# Substitutions in a minibinder against an McjB C-terminal domain protein

An exposed protein strand poses a chemical problem: its backbone amides and carbonyls need hydrogen-bond partners in place of water, while the surrounding side chains call for a mixture of polar and nonpolar company. A 91-residue minibinder was modelled against such a site on a microcin J25-processing protein McjB C-terminal domain-containing protein from Hyphomicrobiales. All structures and binding outcomes below came from computational prediction, not measurement.

Target: MLDKLLATGVPEEWRHGRCYPMASALSDLLSLPVVTLTVSTRSDHSPTGWREHVVHAWVRSPDGEGFDAGGFFDESGVQTTFLANTGTIWRNARVIEHADSAALFSHLVECFPEAMDPTHRLHFDILCQQASEVAQEHLVHLAMPALTPA

Starting binder: MEIYISTFEISEEEFDANFGEGEVTIESLLRYFGLDDPEIRERVRSVGENPRNGNIIINFFLRPPDSPEEEEELRRRFEEAGGRFTRRRRR

The predicted pose of the binder on its target:
């Protein structure tokens, strides 16, 4: 009862707070590039008052659609979907393609250097394994024509 | 499904002169454009700032108006301030 489910049957957190591990797992499972919506956002911990932040991460289908824990979506609406309700100021929004899950992680480290801490890395890897299990159960059959009648 | 945006464009020079480091807030941006009424502030859900060709594009994302009359008033307020008021449909 703690988590709401998306239409795909996946808990909502995999599209929000755990979207990075899910994008990593989907990229690995489907051999698709990862895409991030990346902005600069306000930070009291930055000398400029701004830091890089990945707002959302997903994989891109060969047809150019986005795919995440909620299924397929039109990438042209991604800013309004994920940035219209932040309650804050953001700047320099960019949609960036990363070749694979390793490239995504490098981008995350650039945005959040503390992610290089071994404890944080281990936790990320655990979440990626959990994301892989969730994706295999609920998502992979939606994304690929490889659904084979048994 | 409707998205309400008010868009402003000012030069990077003008932006820097008015908003130096650490002074950019939703409130200060609204004040700069003469839109610092509590009713306007309450409707602002997000603000985006994107550089473009030596300018800064500032987008105020607004909560949908509750009526056509409110939409018309918001459009008037933002357009008089120099912005472009846009309603877009998604799908």
């Amino acid at each position: 009862m703690l988590d709401k489910l998306l239409a795909t049957g996946v808990p909502e957190e995999w599209r929000h707070g755990r979207c990075y591990p899910m994008a990593s797992a989907l990229s690995d499972l489907l051999s698709l590039p990862v895409v991030t919506l990346t902005v600069s956002t306000r930070s009291d911990h930055s000398p400029t008052g701004w830091r890089e932040h990945v707002v959302h991460a997903w994989v891109r289908s060969p047809d150019g659609e986005g795919f995440d824990a909620g299924g397929f979506f039109d990438e042209s609406g991604v800013q309004t979907t994920f940035l219209a309700n932040t309650g804050t100021i953001w700047r320099n929004a960019r949609v960036i393609e990363h070749a694979d899950s390793a490239a995504l992680f490098s981008h995350l480290v650039e945005c959040f250097p503390e992610a290089m801490d071994p404890t944080h890395r281990l936790h990320f890897d655990i979440l990626c394994q959990q994301a892989s299990e969730v994706a295999q159960e609920h998502l992979v059959h939606l994304a690929m024509p490889a659904l084979t009648p048994a | 499904m409707e998205i309400y945006i008010s868009t402003f464009e000012i030069s990077e020079e003008e932006f820097d002169a008015n908003f130096g480091e650490g002074e950019v807030t939703i409130e200060s941006l609204l004040r700069y454009f003469g839109l610092d009424d509590p009713e306007i502030r309450e409707r602002v859900r997000s603000v985006g700032e994107n550089p473009r060709n030596g300018n800064i594009i500032i987008n105020f994302f607004l909560r949908p108006p509750d009526s056509p009359e409110e939409e018309e008033e918001l459009r008037r307020r933002f357009e008089e301030a120099g912005g472009r008021f846009t309603r877009r449909r998604r799908r």

The binder's second strand paired with the target around T88–N92 and ran past the target's A84–G87 loop. Each mutant was made from, and compared with, the best design so far, called the parent. Substitutions always refer to the binder.

## 1. F15W/V24W

Binder F15 grazed target R91, and binder V24 lay at the fringe of target R42, I89 and R91. In simulations, the double tryptophan mutant was predicted to bind less favorably than the parent. It could not be placed reliably, and such faint original contacts offered little explanation.

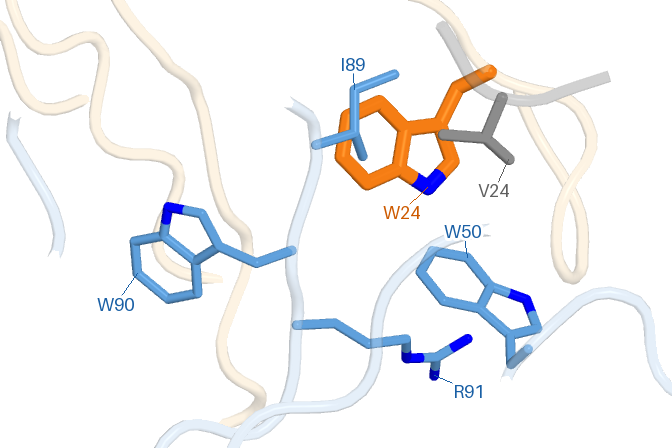
V24W near target W50, I89, W90 and R91, with the old side chain gray, the new one orange and target residues blue. Dashes in these pictures mark polar contacts in a single prediction; the text counts only contacts that most of the models share.

## 2. R45N/S46L

Binder R45 rested on target N85 and shared a backbone hydrogen bond with G87. Binder S46 lay against target A84 and N85 and hydrogen-bonded to T86, W90 and the L83 backbone. Predicted affinity fell sharply, and no dependable complex emerged. Leucine cannot make serine's side-chain hydrogen bonds, a plausible cause, although R45N may have contributed.

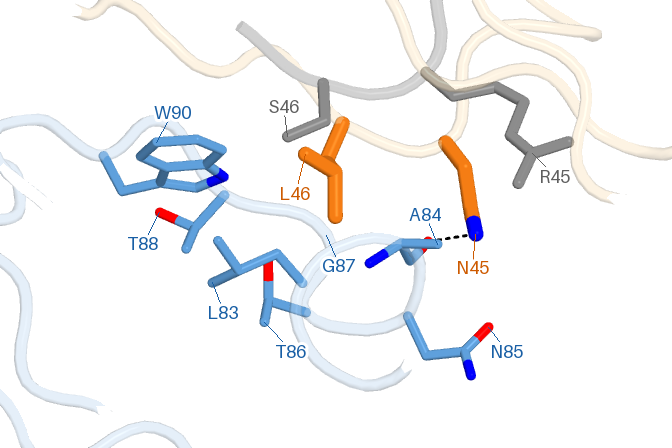
R45N/S46L beside target L83–T88 and W90.

## 3. I3E

Binder I3, in the first strand, leaned on target T80. The glutamate mutant was predicted to be a worse binder. E3 kept that contact and added a hydrogen bond to T80, which binder R90 now touched too. These gains did not explain the decline; the cost of desolvating a carboxylate might.

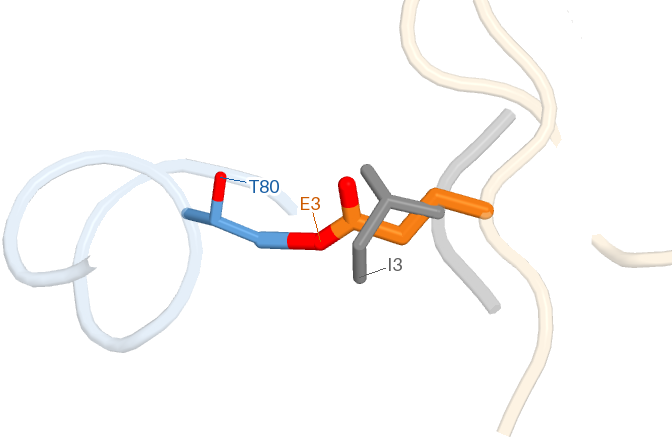
I3E next to target T80.

## 4. S46F/E49W

Binder S46 hydrogen-bonded into the target loop. Binder E49 contacted target I89, formed a salt bridge with R91, and paired through its backbone with W90 and N92. The mutant was modelled as binding far less favorably and had no trustworthy pose. Two polar interactions had been traded for bulky rings, and either exchange could have been responsible.

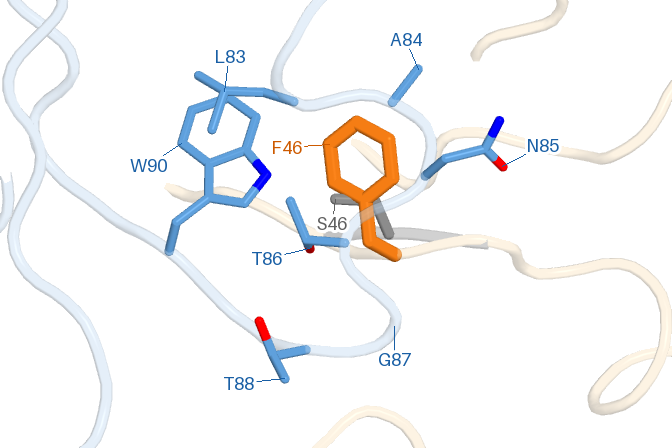
S46F, with the mutant laid onto the earlier design's pose, beside target L83–T88 and W90.

## 5. R45K/S46F

Binder R45 and S46 lined the target loop, both touching N85. Predicted affinity dropped steeply, leaving the binding mode unresolved. Because lysine preserved the positive charge, the likelier culprit was phenylalanine in a space suited to a small hydroxyl.

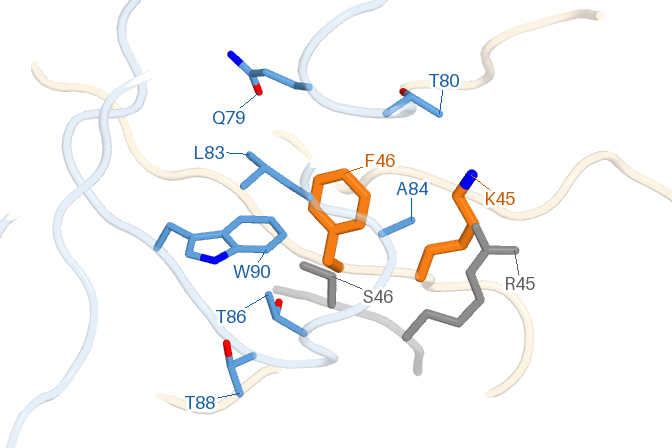
R45K/S46F near target T80, L83, A84, T86 and W90.

## 6. F61L

Binder F61, in the third strand, sat against target A84 and W90. The leucine mutant was computed to be a much worse binder, with no settled placement. Hydrophobicity alone seemed insufficient here: a broad aromatic ring probably covered the alanine and tryptophan better than a shorter, branched chain.

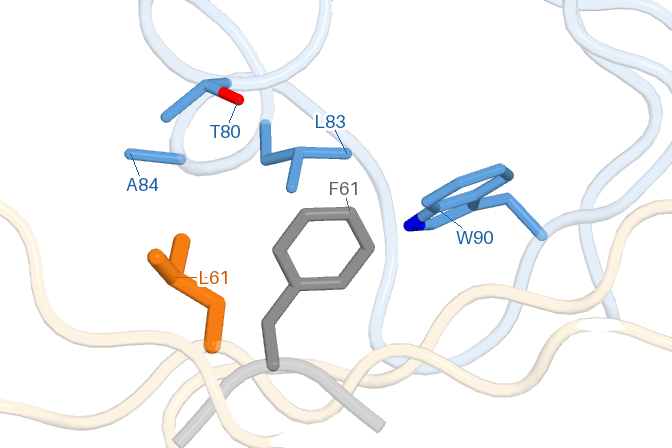
F61L facing target T80, L83, A84 and W90.

## 7. I3R/E49V

Binder I3 touched target T80, and binder E49 formed the salt bridge to target R91. Simulations predicted that this mutant would bind far less favorably than the parent, and it could not be placed convincingly. Losing the charge pair was a reasonable explanation, but the added arginine could not be excluded.

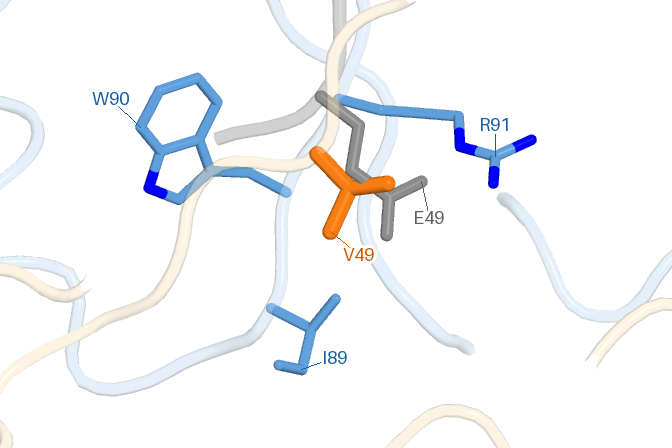
E49V opposite target I89, W90 and R91.

## 8. V47N

Binder V47 made backbone hydrogen bonds with target T88 and W90 at the center of the strand pairing. Predicted affinity went down markedly, and the geometry became uncertain. Asparagine has the same backbone groups but favors strands much less than valine, so it may have loosened the pairing.

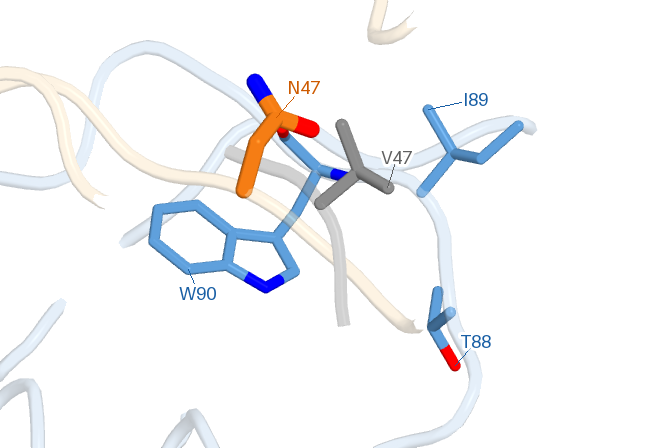
V47N alongside target T88, I89 and W90.

## 9. R45I

Binder R45 lay on target N85, with its backbone bonded to G87. The isoleucine mutant was predicted to be a worse binder and yielded no reliable structure of the complex. A purely nonpolar side chain may have been a poor match for this polar loop.

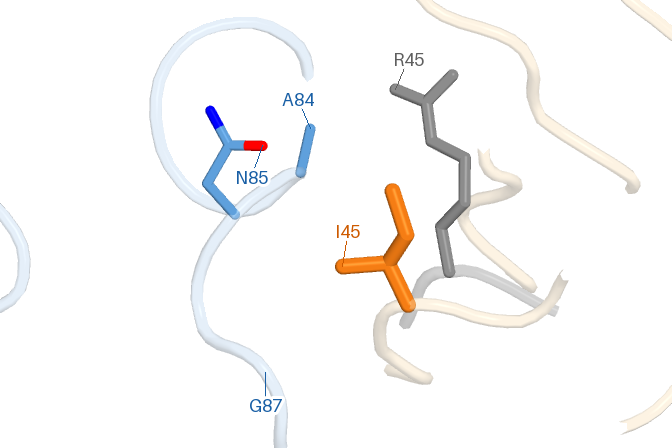
R45I near target A84, N85 and G87.

## 10. I26H/V47W

Binder I26, in the second helix, covered target T88 and I89 beside the pairing made by binder V47. The mutant was computed to bind less favorably, and its position was ambiguous. Histidine may have weakened the nonpolar cover, or tryptophan may have crowded the paired strands.

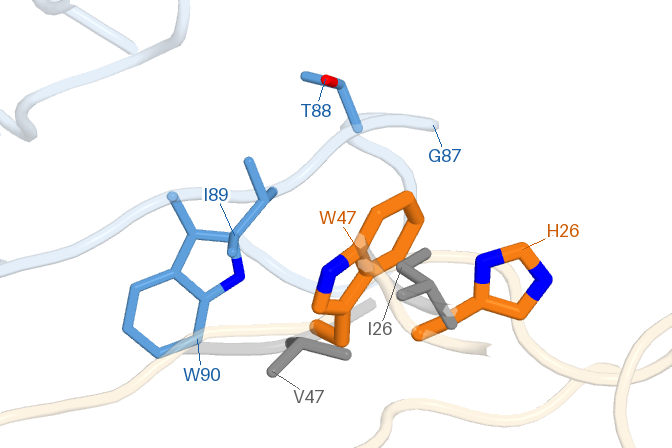
I26H/V47W beside target G87, T88, I89 and W90.

## 11. F15W/R90N

Binder F15 skimmed target R91, and binder R90, near the C-terminus, hydrogen-bonded to target T81. Predicted affinity stayed about the same, and the parent was retained. W15 remained marginal, N90 touched target T80 instead of T81, and one hydrogen bond from the binder V47 backbone to target W90 disappeared. The T81 bond thus appeared dispensable, and tolerance of W15 cast suspicion on V24W in mutant 1.

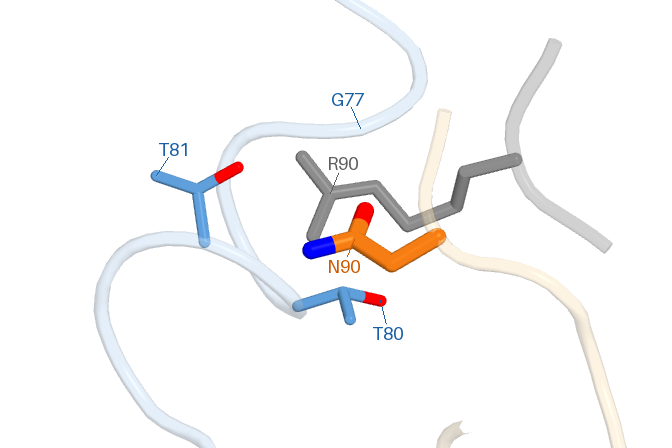
R90N near target G77, T80 and T81.

## 12. P51T/F61Y

Binder P51 rested on target N92, and binder F61 on target A84 and W90. The mutant was predicted to be a better binder and became the parent. Y61 kept both contacts, whereas T51 only brushed N92. Binder I3 reached target A84, while binder L29 and E49 lost contact with target I89. The contacts did not clearly explain the gain, though replacing proline frees a backbone amide and may have relaxed the strand's end.

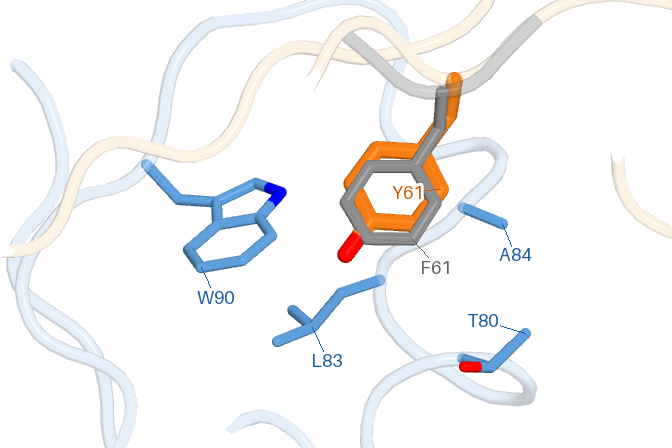
F61Y facing target T80, L83, A84 and W90.

## 13. I3E/G48L

Binder I3 now touched target T80 and A84, and binder G48 was just within reach of target W90. In simulations, the mutant was predicted to bind far less favorably, without a credible pose. Glycine may have left necessary room for the target's indole ring, although I3E had already been unfavorable alone.

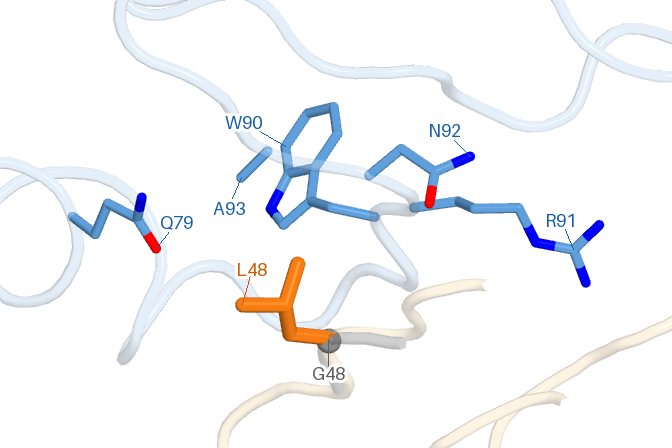
G48L near target Q79 and W90–A93.

## 14. F15Y

Binder F15, in the first helix, had only glancing contact with target R91. Predicted affinity went up, and Y15 was carried forward. The tyrosine itself merely grazed target W50 and R91, but binder V24 settled against target R42 and I89, and binder L29 regained I89. Binder I3 lost target A84, and binder N50 lost its hydrogen bond to the target N92 backbone. The benefit was probably indirect, through better seating around I89.

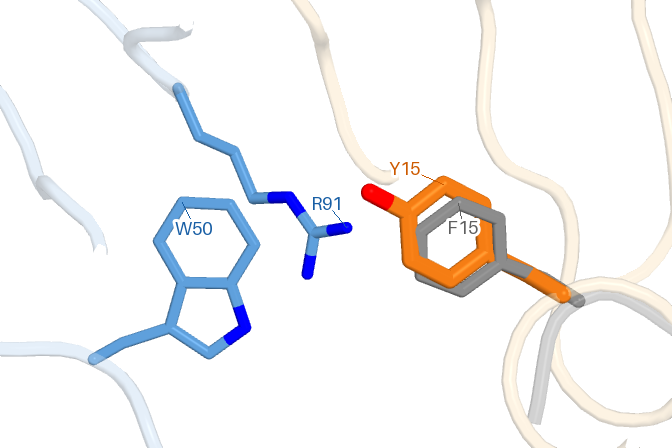
F15Y, with the old binder laid onto the new pose, near target W50 and R91.

## 15. S46I/V47Y

Binder S46 still hydrogen-bonded into the target loop, while binder V47 paired with target T88 and W90 and also touched I89. The mutant was computed to be a much worse binder, with no well-defined complex. Both side chains had grown where the chains approached closely, suggesting crowding as well as loss of the serine hydroxyl.

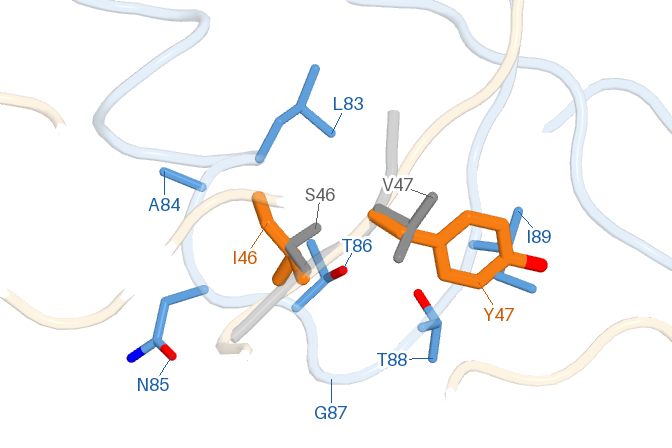
S46I/V47Y, with the mutant laid onto the earlier design's pose, along target L83–I89.

## 16. I3E/R45T

Binder I3 touched target T80; binder R45 lay on target N85 and paired through its backbone with T86 and G87. The mutant was modelled as binding more favorably, and both substitutions entered the parent. T45 preserved those contacts and added a hydrogen bond to the target A84 backbone. E3 hydrogen-bonded to target T80, and binder T51 closed onto target N92. Threonine combines isoleucine's strand preference with a hydroxyl, which may have suited the loop. I3E alone had been unfavorable in an earlier parent, hinting that R45T drove the gain, but R45T was never tested singly.

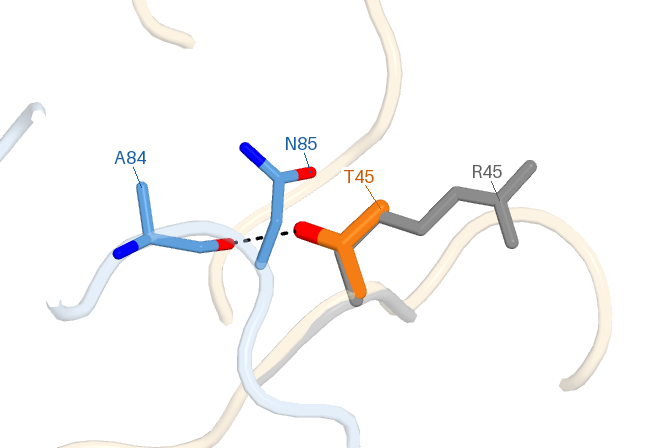
R45T beside target A84 and N85.

## 17. Y61F

Binder Y61 lay against target A84 and W90. Predicted affinity was essentially unchanged by the reversion, so tyrosine stayed. F61 made the same contacts, implying that the ring mattered more than the hydroxyl. This pointed to P51T as the source of the gain in mutant 12, although the parent had since changed.

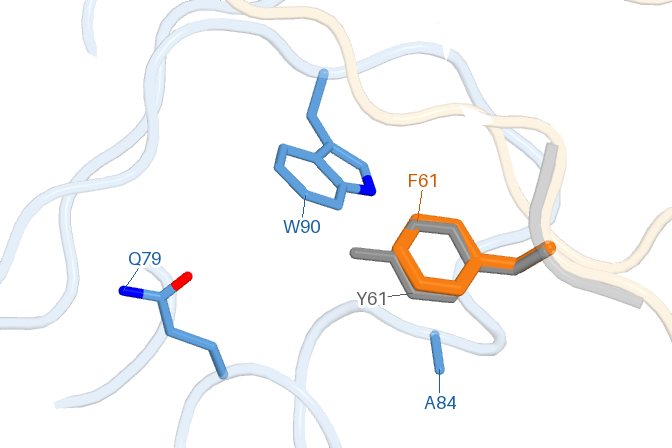
Y61F facing target Q79, A84 and W90.

## 18. Y15W/S46V

Binder Y15 bordered target W50 and R91, and binder S46 hydrogen-bonded to target L83, T86 and W90. The mutant was predicted to be a far worse binder and could not be positioned with confidence. Since W15 had been tolerated in mutant 11, even a modest nonpolar replacement for serine seemed the greater liability.

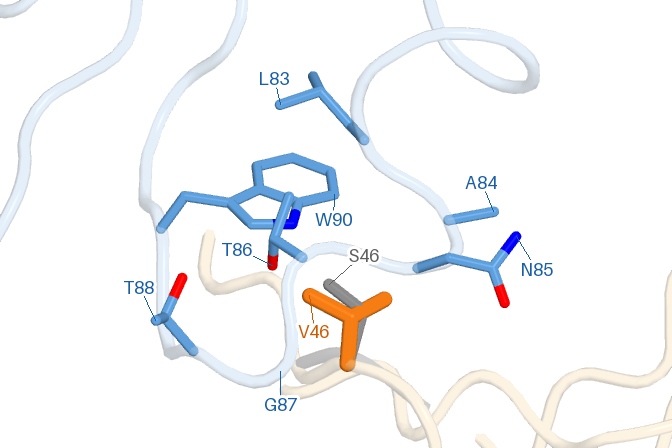
S46V, with the mutant laid onto the earlier design's pose, beside target L83–T88 and W90.

## What the predictions favored

The best design was mutant 16, carrying I3E/F15Y/R45T/P51T/F61Y relative to the start. It was predicted to bind far better than the starting design, with a confidently modelled interface.

Final binder: MEEYISTFEISEEEYDANFGEGEVTIESLLRYFGLDDPEIRERVTSVGENTRNGNIIINFYLRPPDSPEEEEELRRRFEEAGGRFTRRRRR

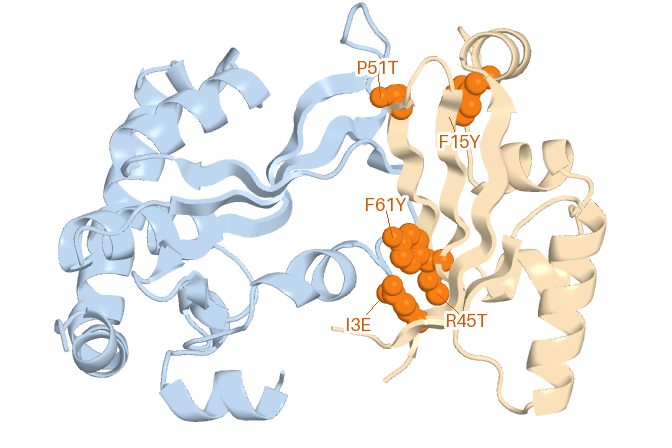
The final complex, with the target pale blue, the binder pale orange and side chains differing from the start as orange spheres.

The predictions favored backbone pairing of binder residues 45–49 with target T86–N92, supported by small polar side chains at the target loop: threonine at 45 and serine at 46. Every replacement of S46 accompanied a large predicted loss, though always alongside another substitution. Further along the binder strand, the preferred design had strand-forming valine at 47, glycine at 48, glutamate at 49 opposite target R91, and threonine at 51, which finally hydrogen-bonded to target N92.

Around this strand, the models favored phenylalanine or tyrosine at binder position 61 over target A84 and W90, aliphatic binder residues V24, I26 and L29 around target T88 and I89, and tyrosine at binder position 15. Binder E3 was of uncertain value. The predictions argued against bulky side chains at binder positions 46–49, nonpolar ones at 45 or 46, asparagine at 47, and loss of the ring at 61.